Side-chain preferences of a nanobody against a Bacillales HEAT repeat protein

The site on this HEAT repeat domain-containing protein from Bacillales poses a problem of mixed chemistry. Its helices and loops place nonpolar side chains close to charged ones, so a binder must cover the former without stranding the latter away from water or a partner. The binder is a 121-residue nanobody. All complexes described here are computed models, and the binding outcomes are predictions drawn from them, not measurements.

Target sequence: MLKETLIDLLDRDEPDYKAAADMGPQIFPYLLDITKNGGERLAPRAVYTASLIQSDKVTDVLNVLKEGASSSIPEVRVATAAAFNNQQHLGDSNSDTLKFLLNDNDMGVRKMALTSISKDEFHANDSVRSEVKKLTTTENNELRIFATEVYNKIKH

Starting nanobody: QVQLVESGGGMVQPGGSLRLSCAASGFIFQFYDMSWVRRAPGKGPEWVSTIDALDGSTSYADSVKGRFTISRDNAKNTLYLQMNSLKPEDTALYYCARIKWTEGGTYFDHWGQGTQVTVSS

Here is the predicted structure of the unmutated complex.
């Protein structure tokens, strides 16, 4: 019932992410399952939905993000990197996942993780700062410039 | 199944304005940097403007700065280009393009059919 309602909201040409997130934190077990098993169509949408839910249980969102970062599907990993844009306070709590995404094989995943870190309220720990520093020497000129700007912002 | 469908082109006199739209489908639009690219008669593609996926930062070719404004509405999966103070040299087929980041650089992995803009008196 609740899972079927969630899937109905997400399995649309224009998913209703606000309505899905408004279902509240009790849907995190379903979002985790969809992140694992939803394929290219639903799994990224489940990760994005998880990023929109405000929950006192930080582990709920973190578990979805850890699952998304391990996905073999690049669009799921991009959605995971983008999730930190909506959950800025999670940066310290989820530094291992951010570090993993900043070091992803897919350059789009790395860029998205940087974009999420670039927000003014983000507080990076030492390991995240170190991974951003590595990107300041990347061969992609545009990414190198952006990573340098982000690094200068977060090294304080 | 990525689709980008441009619209809003037409004929306009010099000094006029047009607003282009691009309807995106088949991907999660808000996760992708997007560009406008144009191709004038007999010429190759020319980058016009780019808008970042999440922070919304924008950049423009020197030839259009101050006259063109790129924007996006992530809720409607739509990219826009407001074109003011149009000149005959802005005459071109305008494409909406999705950016791909790679180790060696960035380029466009998908674009639409284009919408024609013609500026003449």
């Amino acid at each position: 019932m609740l899972k079927e309602t969630l899937i109905d909201l997400l399995d649309r040409d224009e998913p209703d992410y606000k309505a899905a997130a408004d279902m509240g934190p009790q849907i995190f077990p379903y979002l985790l399952d969809i992140t694992k098993n939803g394929g290219e169509r639903l799994a990224p949408r489940a990760v994005y939905t998880a990023s929109l839910i405000q929950s006192d249980k930080v582990t709920d969102v973190l578990n979805v993000l850890k699952e998304g970062a391990s996905s073999s599907i690049p669009e799921v990993r991009v959605a995971t990197a983008a999730a930190f844009n909506n959950q800025q306070h999670l940066g310290d709590s989820n530094s291992d996942t951010l570090k993993f995404l900043l070091n992803d094989n897919d350059m789009g995943v790395r860029k998205m993780a940087l974009t999420s870190i670039s927000k003014d309220e983000f507080h990076a720990n030492d390991s995240v700062r170190s991974e951003v520093k590595k990107l300041t020497t990347t061969e992609n000129n545009e990414l190198r410039i952006f990573a340098t700007e982000v690094y200068n912002k977060i090294k304080h | 199944q990525v689709q980008l469908v441009e619209s809003g082109g037409g004929m306009v006199q010099p000094g006029g304005s047009l607003r282009l739209s691009c309807a995106a489908s088949g991907f999660i639009f808000q996760f992708y940097d997007m560009s406008w690219v144009r191709r004038a008669p007999g010429k190759g593609p020319e980058w016009v403007s780019t808008i970042d996926a999440l922070d919304g930062s924008t950049s423009y070719a020197d030839s259009v700065k101050g006259r063109f404004t790129i924007s996006r509405d992530n809720a409607k999966n739509t990219l826009y280009l407001q074109m003011n103070s149009l000149k005959p040299e802005d005459t071109a087929l305008y494409y909406c393009a999705r950016i791909k980041w790679t180790e060696g650089g960035t380029y466009f992995d998908h674009w639409g059919q284009g919408t024609q803009v013609t500026v003449s008196s």

Numbering is sequential along each chain and follows no antibody scheme. Swaps are always in the binder, and each variant is built on and compared with the baseline, the best design so far.

T106R replaces a CDR3 threonine that only grazes target N140 and E142. The swap raises predicted affinity and enters the baseline. The arginine lies against target E142, forming a salt bridge and a backbone hydrogen bond. Closer engagement of that glutamate may explain the gain, although contacts also change elsewhere.

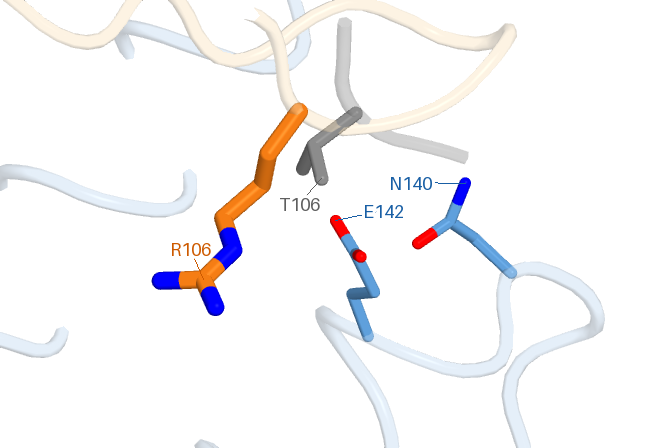
T106R beside target N140 and E142, with the old side chain gray, the new one orange and target residues blue. These views use one predicted model apiece and draw its polar contacts as dashes; the text counts only contacts that most of the models share.

I28Y, D33L and G56N alter an isoleucine resting on target P44, an aspartate paired with target K111 and a glycine near target K119. The modeled complex is strongly destabilized. No reliable pose emerges, but leucine cannot balance the lysine's charge, which is one plausible cause.

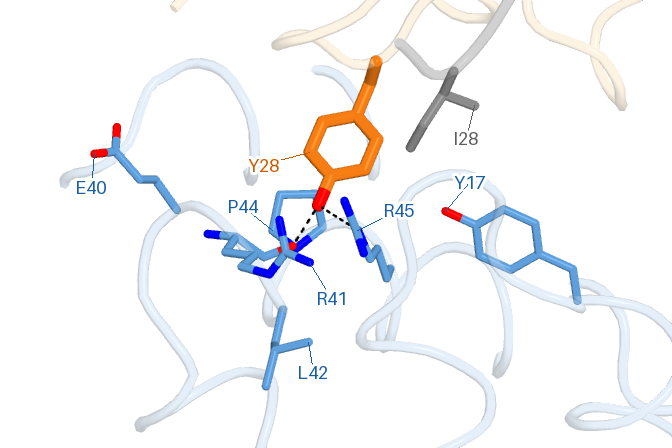
I28Y near target R41, P44 and R45.

F31Y, D33E and W101L change the ring lying on target Y48, A79, A82 and M112, the partner of target K111, and the tryptophan covering target M107, K111, E142 and L143. Predicted affinity trails the baseline by a wide margin. The binder cannot be placed with confidence, so the loss cannot be traced to particular contacts.

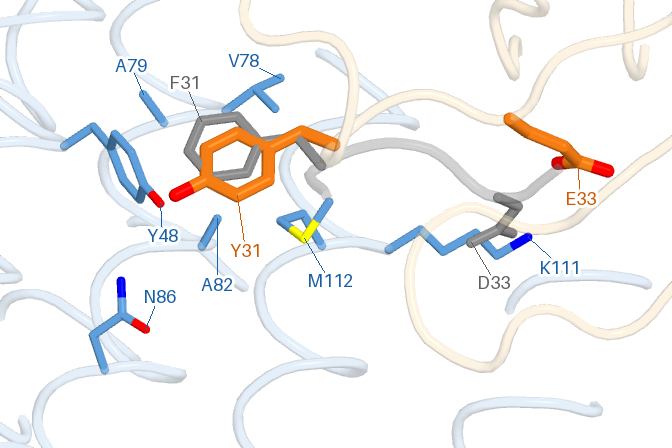
F31Y and D33E with target Y48, A79, A82 and K111.

F31Y alone adds a hydroxyl to that same CDR1 ring. Its predicted effect on binding is strongly negative. Tyrosine keeps target Y48, A79 and A82 but loses M112, suggesting that this largely nonpolar patch accommodates a hydroxyl poorly.

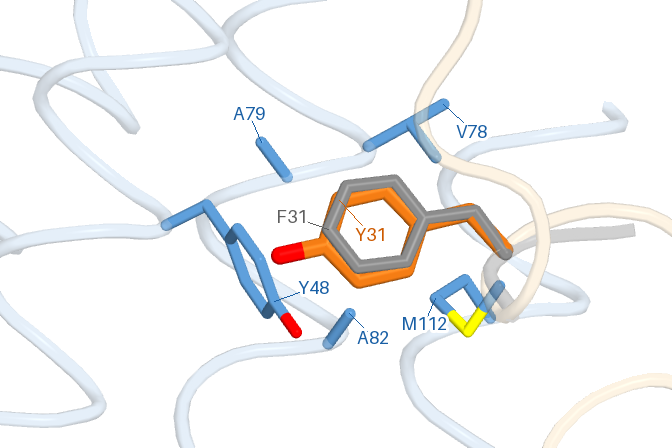
F31Y among target Y48, V78, A79, A82 and M112.

L54I, R106S and Y107I replace a CDR2 leucine touching target N85, M112, T115 and K119, the arginine on target E142, and a tyrosine with no lasting contact. Together they are expected to lower affinity sharply. Isoleucine retains only target T115, while serine hydrogen-bonds to target E142 without the salt bridge. A side chain that branches nearer the backbone may fit position 54 poorly, though that swap is not isolated.

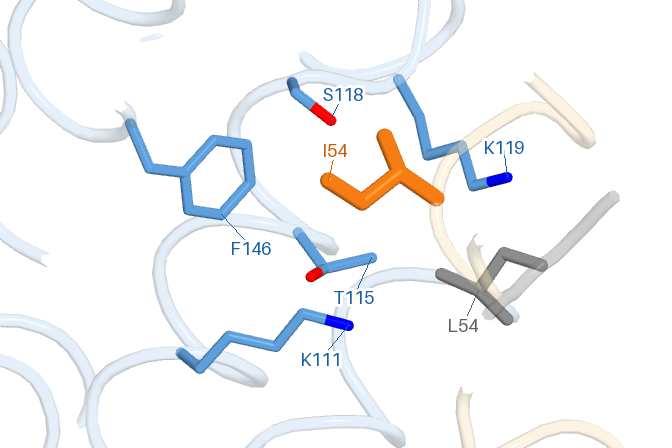
L54I near target T115 and K119, with the old binder laid onto the new pose.

D33E, G56E and E103D affect the aspartate on target K111, the glycine near target K119, and a CDR3 glutamate that meets target M107, R110 and N140. Predicted affinity goes down. Binder E33 keeps its salt bridge and E56 finds no steady partner, while D103 holds target N140 but loses M107 and R110. The shorter reach of aspartate may contribute.

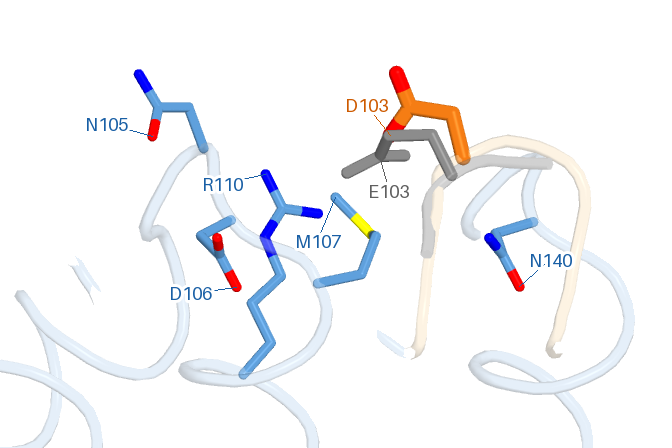
E103D with target M107, R110 and N140.

E103S, R106T and F108Y change that same glutamate, the arginine paired with target E142, and a phenylalanine without steady contact. They keep predicted affinity near baseline and are not carried forward. Serine retains the backbone hydrogen bond to target N140, threonine hydrogen-bonds to target E142, and tyrosine stays unengaged. The salt bridges from binder positions 103 and 106 thus appear dispensable in this combination.

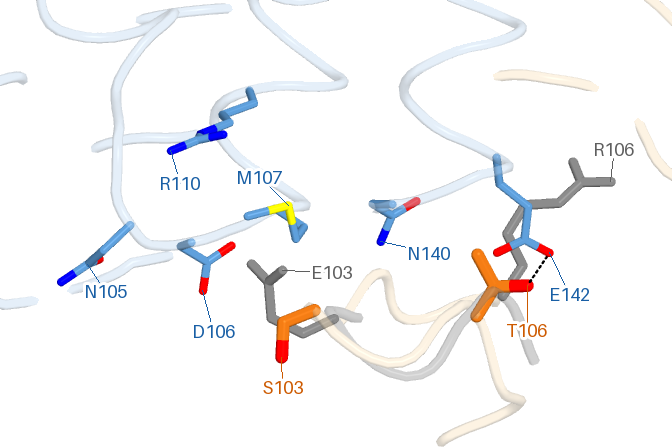
E103S and R106T with target M107, R110, N140 and E142.

D33Y, A53N and D55E replace the partner of target K111, an alanine skimming target K111, M112 and T115, and an aspartate with a backbone hydrogen bond to target K119. When they are modeled, the complex is greatly destabilized. With no dependable pose, lost charge pairing and crowding around target K111 remain conjectures.

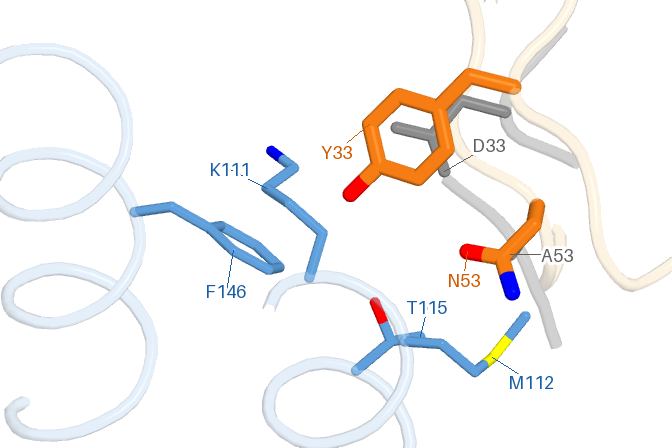
D33Y and A53N near target K111, M112 and T115.

Q30P, G104K and R106T change a CDR1 glutamine that touches and hydrogen-bonds to target Y48, a glycine with no regular contact, and the arginine on target E142. Predicted affinity exceeds that of the baseline, and all three swaps are carried forward. Proline rests on target Y48, threonine hydrogen-bonds to target E142, and lysine has no steady partner. Binder I28 also gains target Y48, and binder F31 gains target V78. Proline may hold CDR1 in a shape that packs better, but its share cannot be separated from the others.

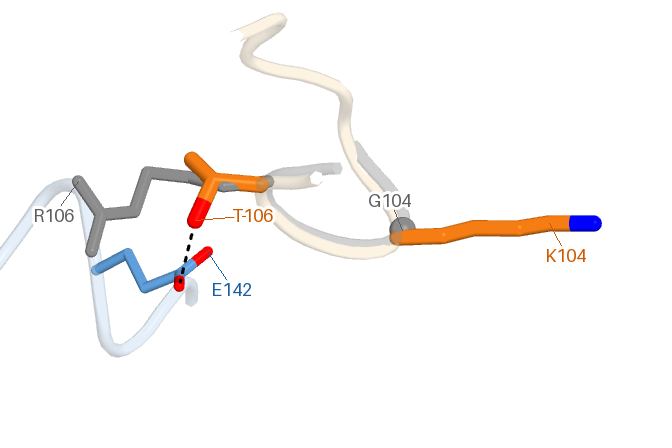
R106T and G104K with target E142.

D33S, T102F and T106K alter the aspartate on target K111, a threonine brushing target M107 and N140, and the threonine bonded to target E142. The computed effect on binding is strongly negative, and no trustworthy pose results. Since position 106 has already accepted a positive charge, the lost acid at 33 or the added bulk at 102 seems a likelier cause.

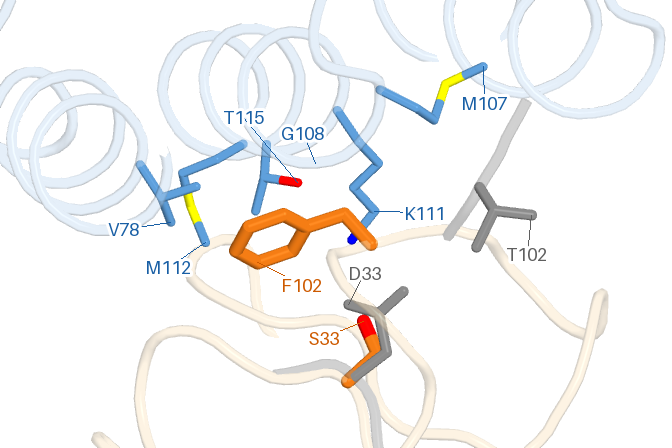
T102F and D33S near target M107 and K111, with the variant laid onto the earlier design's pose.

A53Y, G56Q and G105R enlarge three small residues with only glancing contacts: the alanine near target K111, M112, T115 and K119, and the glycines near target K119 and E142, respectively. They are expected to lower affinity greatly. Tyrosine lies on target A82, M112 and T115, glutamine hydrogen-bonds to target S118, and arginine has a backbone hydrogen bond to target N140. However, binder L54 loses target M112, and binder E103 and T106 lose backbone hydrogen bonds, so the new bulk may displace more useful interactions.

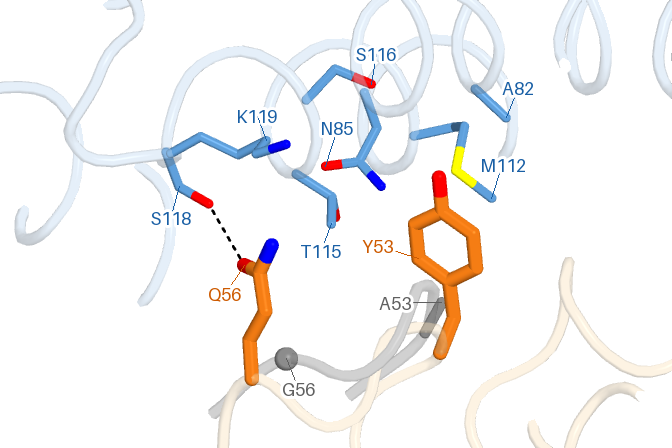
A53Y and G56Q with target A82, M112, T115 and S118.

A53G, L54N and G105A change two of those small residues and the leucine now spanning target A82, N85, M112, T115 and K119. Predicted affinity falls steeply. Asparagine hydrogen-bonds to target N85 and the backbone of A82 but no longer reaches T115 or K119. Glycine makes no steady contact, and alanine forms a backbone hydrogen bond to target N140 as neighboring bonds rearrange. The new polar contacts may be poor compensation for leucine's nonpolar coverage.

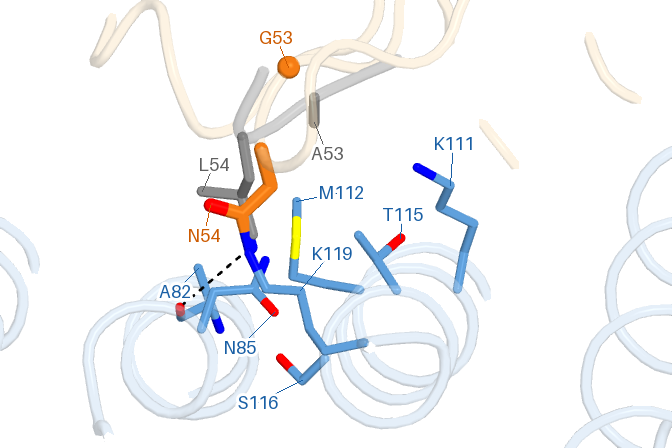
L54N and A53G with target A82, N85, M112 and T115.

P30F puts an aromatic ring in place of the proline on target Y48. It lowers predicted affinity far below baseline. Phenylalanine still touches that tyrosine, but binder I28 no longer does. The hydrogen bond from binder framework N77 to target E14 also disappears, as does the salt bridge from binder E103 to target R110. The ring probably disturbs how the binder seats.

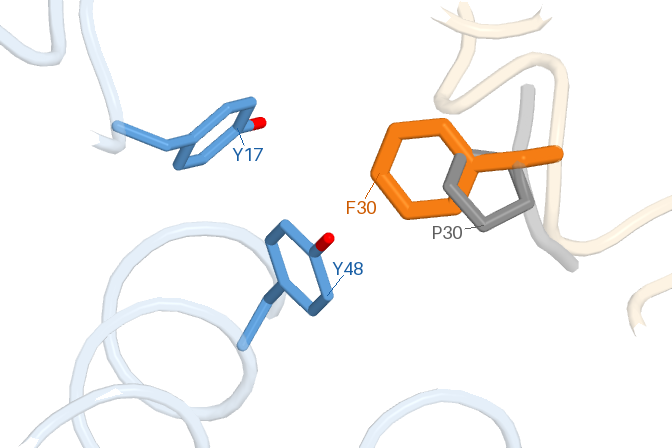
P30F beside target Y17 and Y48.

I28H replaces the isoleucine lying across target P44, R45 and Y48. The modeled complex is destabilized. Histidine touches target R41, P44, R45 and E75 and hydrogen-bonds to the backbone of E40. The pose shifts, however, separating binder L54 from target T115 and binder E103 from target R110. The local gains seem to cost fit elsewhere.

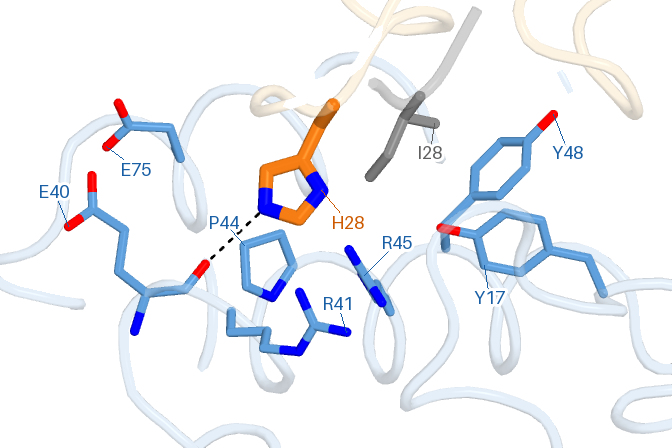
I28H among target E40, R41, P44, R45, Y48 and E75.

P30I exchanges the proline on target Y48 for a branched aliphatic residue. Its predicted affinity trails the baseline, though by less than that of P30F. Isoleucine keeps the tyrosine contact, yet the same contacts vanish elsewhere as with phenylalanine. Proline's compactness or backbone constraint therefore seems to matter more than nonpolar character alone.

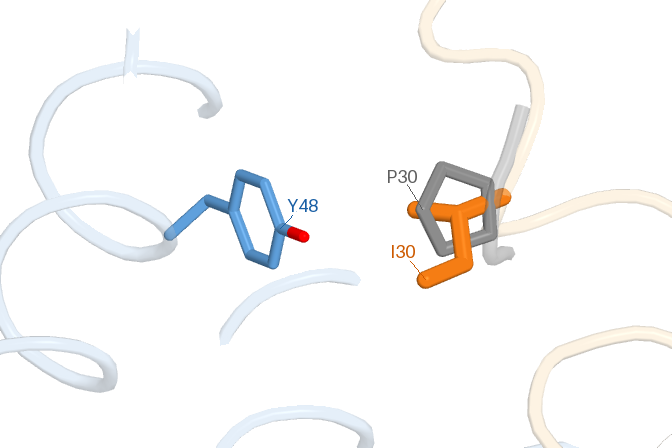
P30I beside target Y48.

P30Q, L54I and T106V change the proline on target Y48, the leucine spanning target A82, N85, M112, T115 and K119, and the threonine bonded to target E142. The predicted effect on binding is strongly negative. Glutamine regains its hydrogen bond to target Y48, isoleucine loses target A82, and valine touches target E142 without hydrogen bonding. Any of the three swaps could contribute.

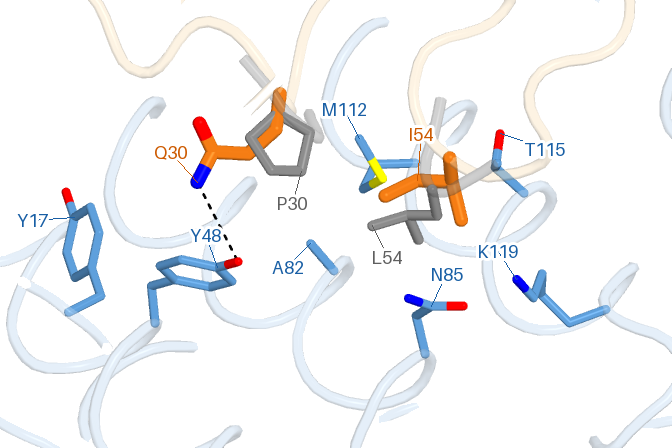
L54I and P30Q with target Y48, A82, N85, M112 and T115.

The best design overall is the variant made with Q30P, G104K and R106T. Because position 106 returns to threonine, it differs from the start only by Q30P and G104K. Its predicted binding is far better than that of the start, and its interface is modeled with confidence.

Final nanobody: QVQLVESGGGMVQPGGSLRLSCAASGFIFPFYDMSWVRRAPGKGPEWVSTIDALDGSTSYADSVKGRFTISRDNAKNTLYLQMNSLKPEDTALYYCARIKWTEKGTYFDHWGQGTQVTVSS

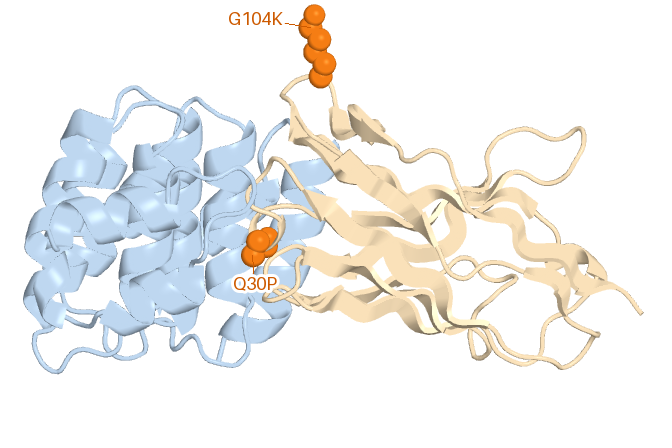
The whole final complex, with the target pale blue, the binder pale orange and the side chains that differ from the start as orange spheres.

The predictions favor a binder whose CDR1 presents a close-fitting nonpolar surface around target Y48, with isoleucine at 28, proline at 30 and phenylalanine at 31. Single swaps support each of these choices. Evidence from combined swaps is less direct, but it favors aspartate at 33 against target K111, leucine at 54 across target A82, M112 and T115, and tryptophan at 101 over target M107, L143 and F146. Binder position 106 suits a polar partner for target E142, either threonine or arginine. Binder E103 appears replaceable in at least one combination, and binder K104 has no contact that would explain a benefit.

The predictions disfavor a hydroxyl on the ring at binder position 31, histidine at 28 and bulky residues at 30. Less certainly, they disfavor removing the acid at 33, replacing the leucine at 54 and enlarging the small residues at 53 and 56. Added local contacts bring no predicted gain in the variants where they come at the expense of the surrounding fit.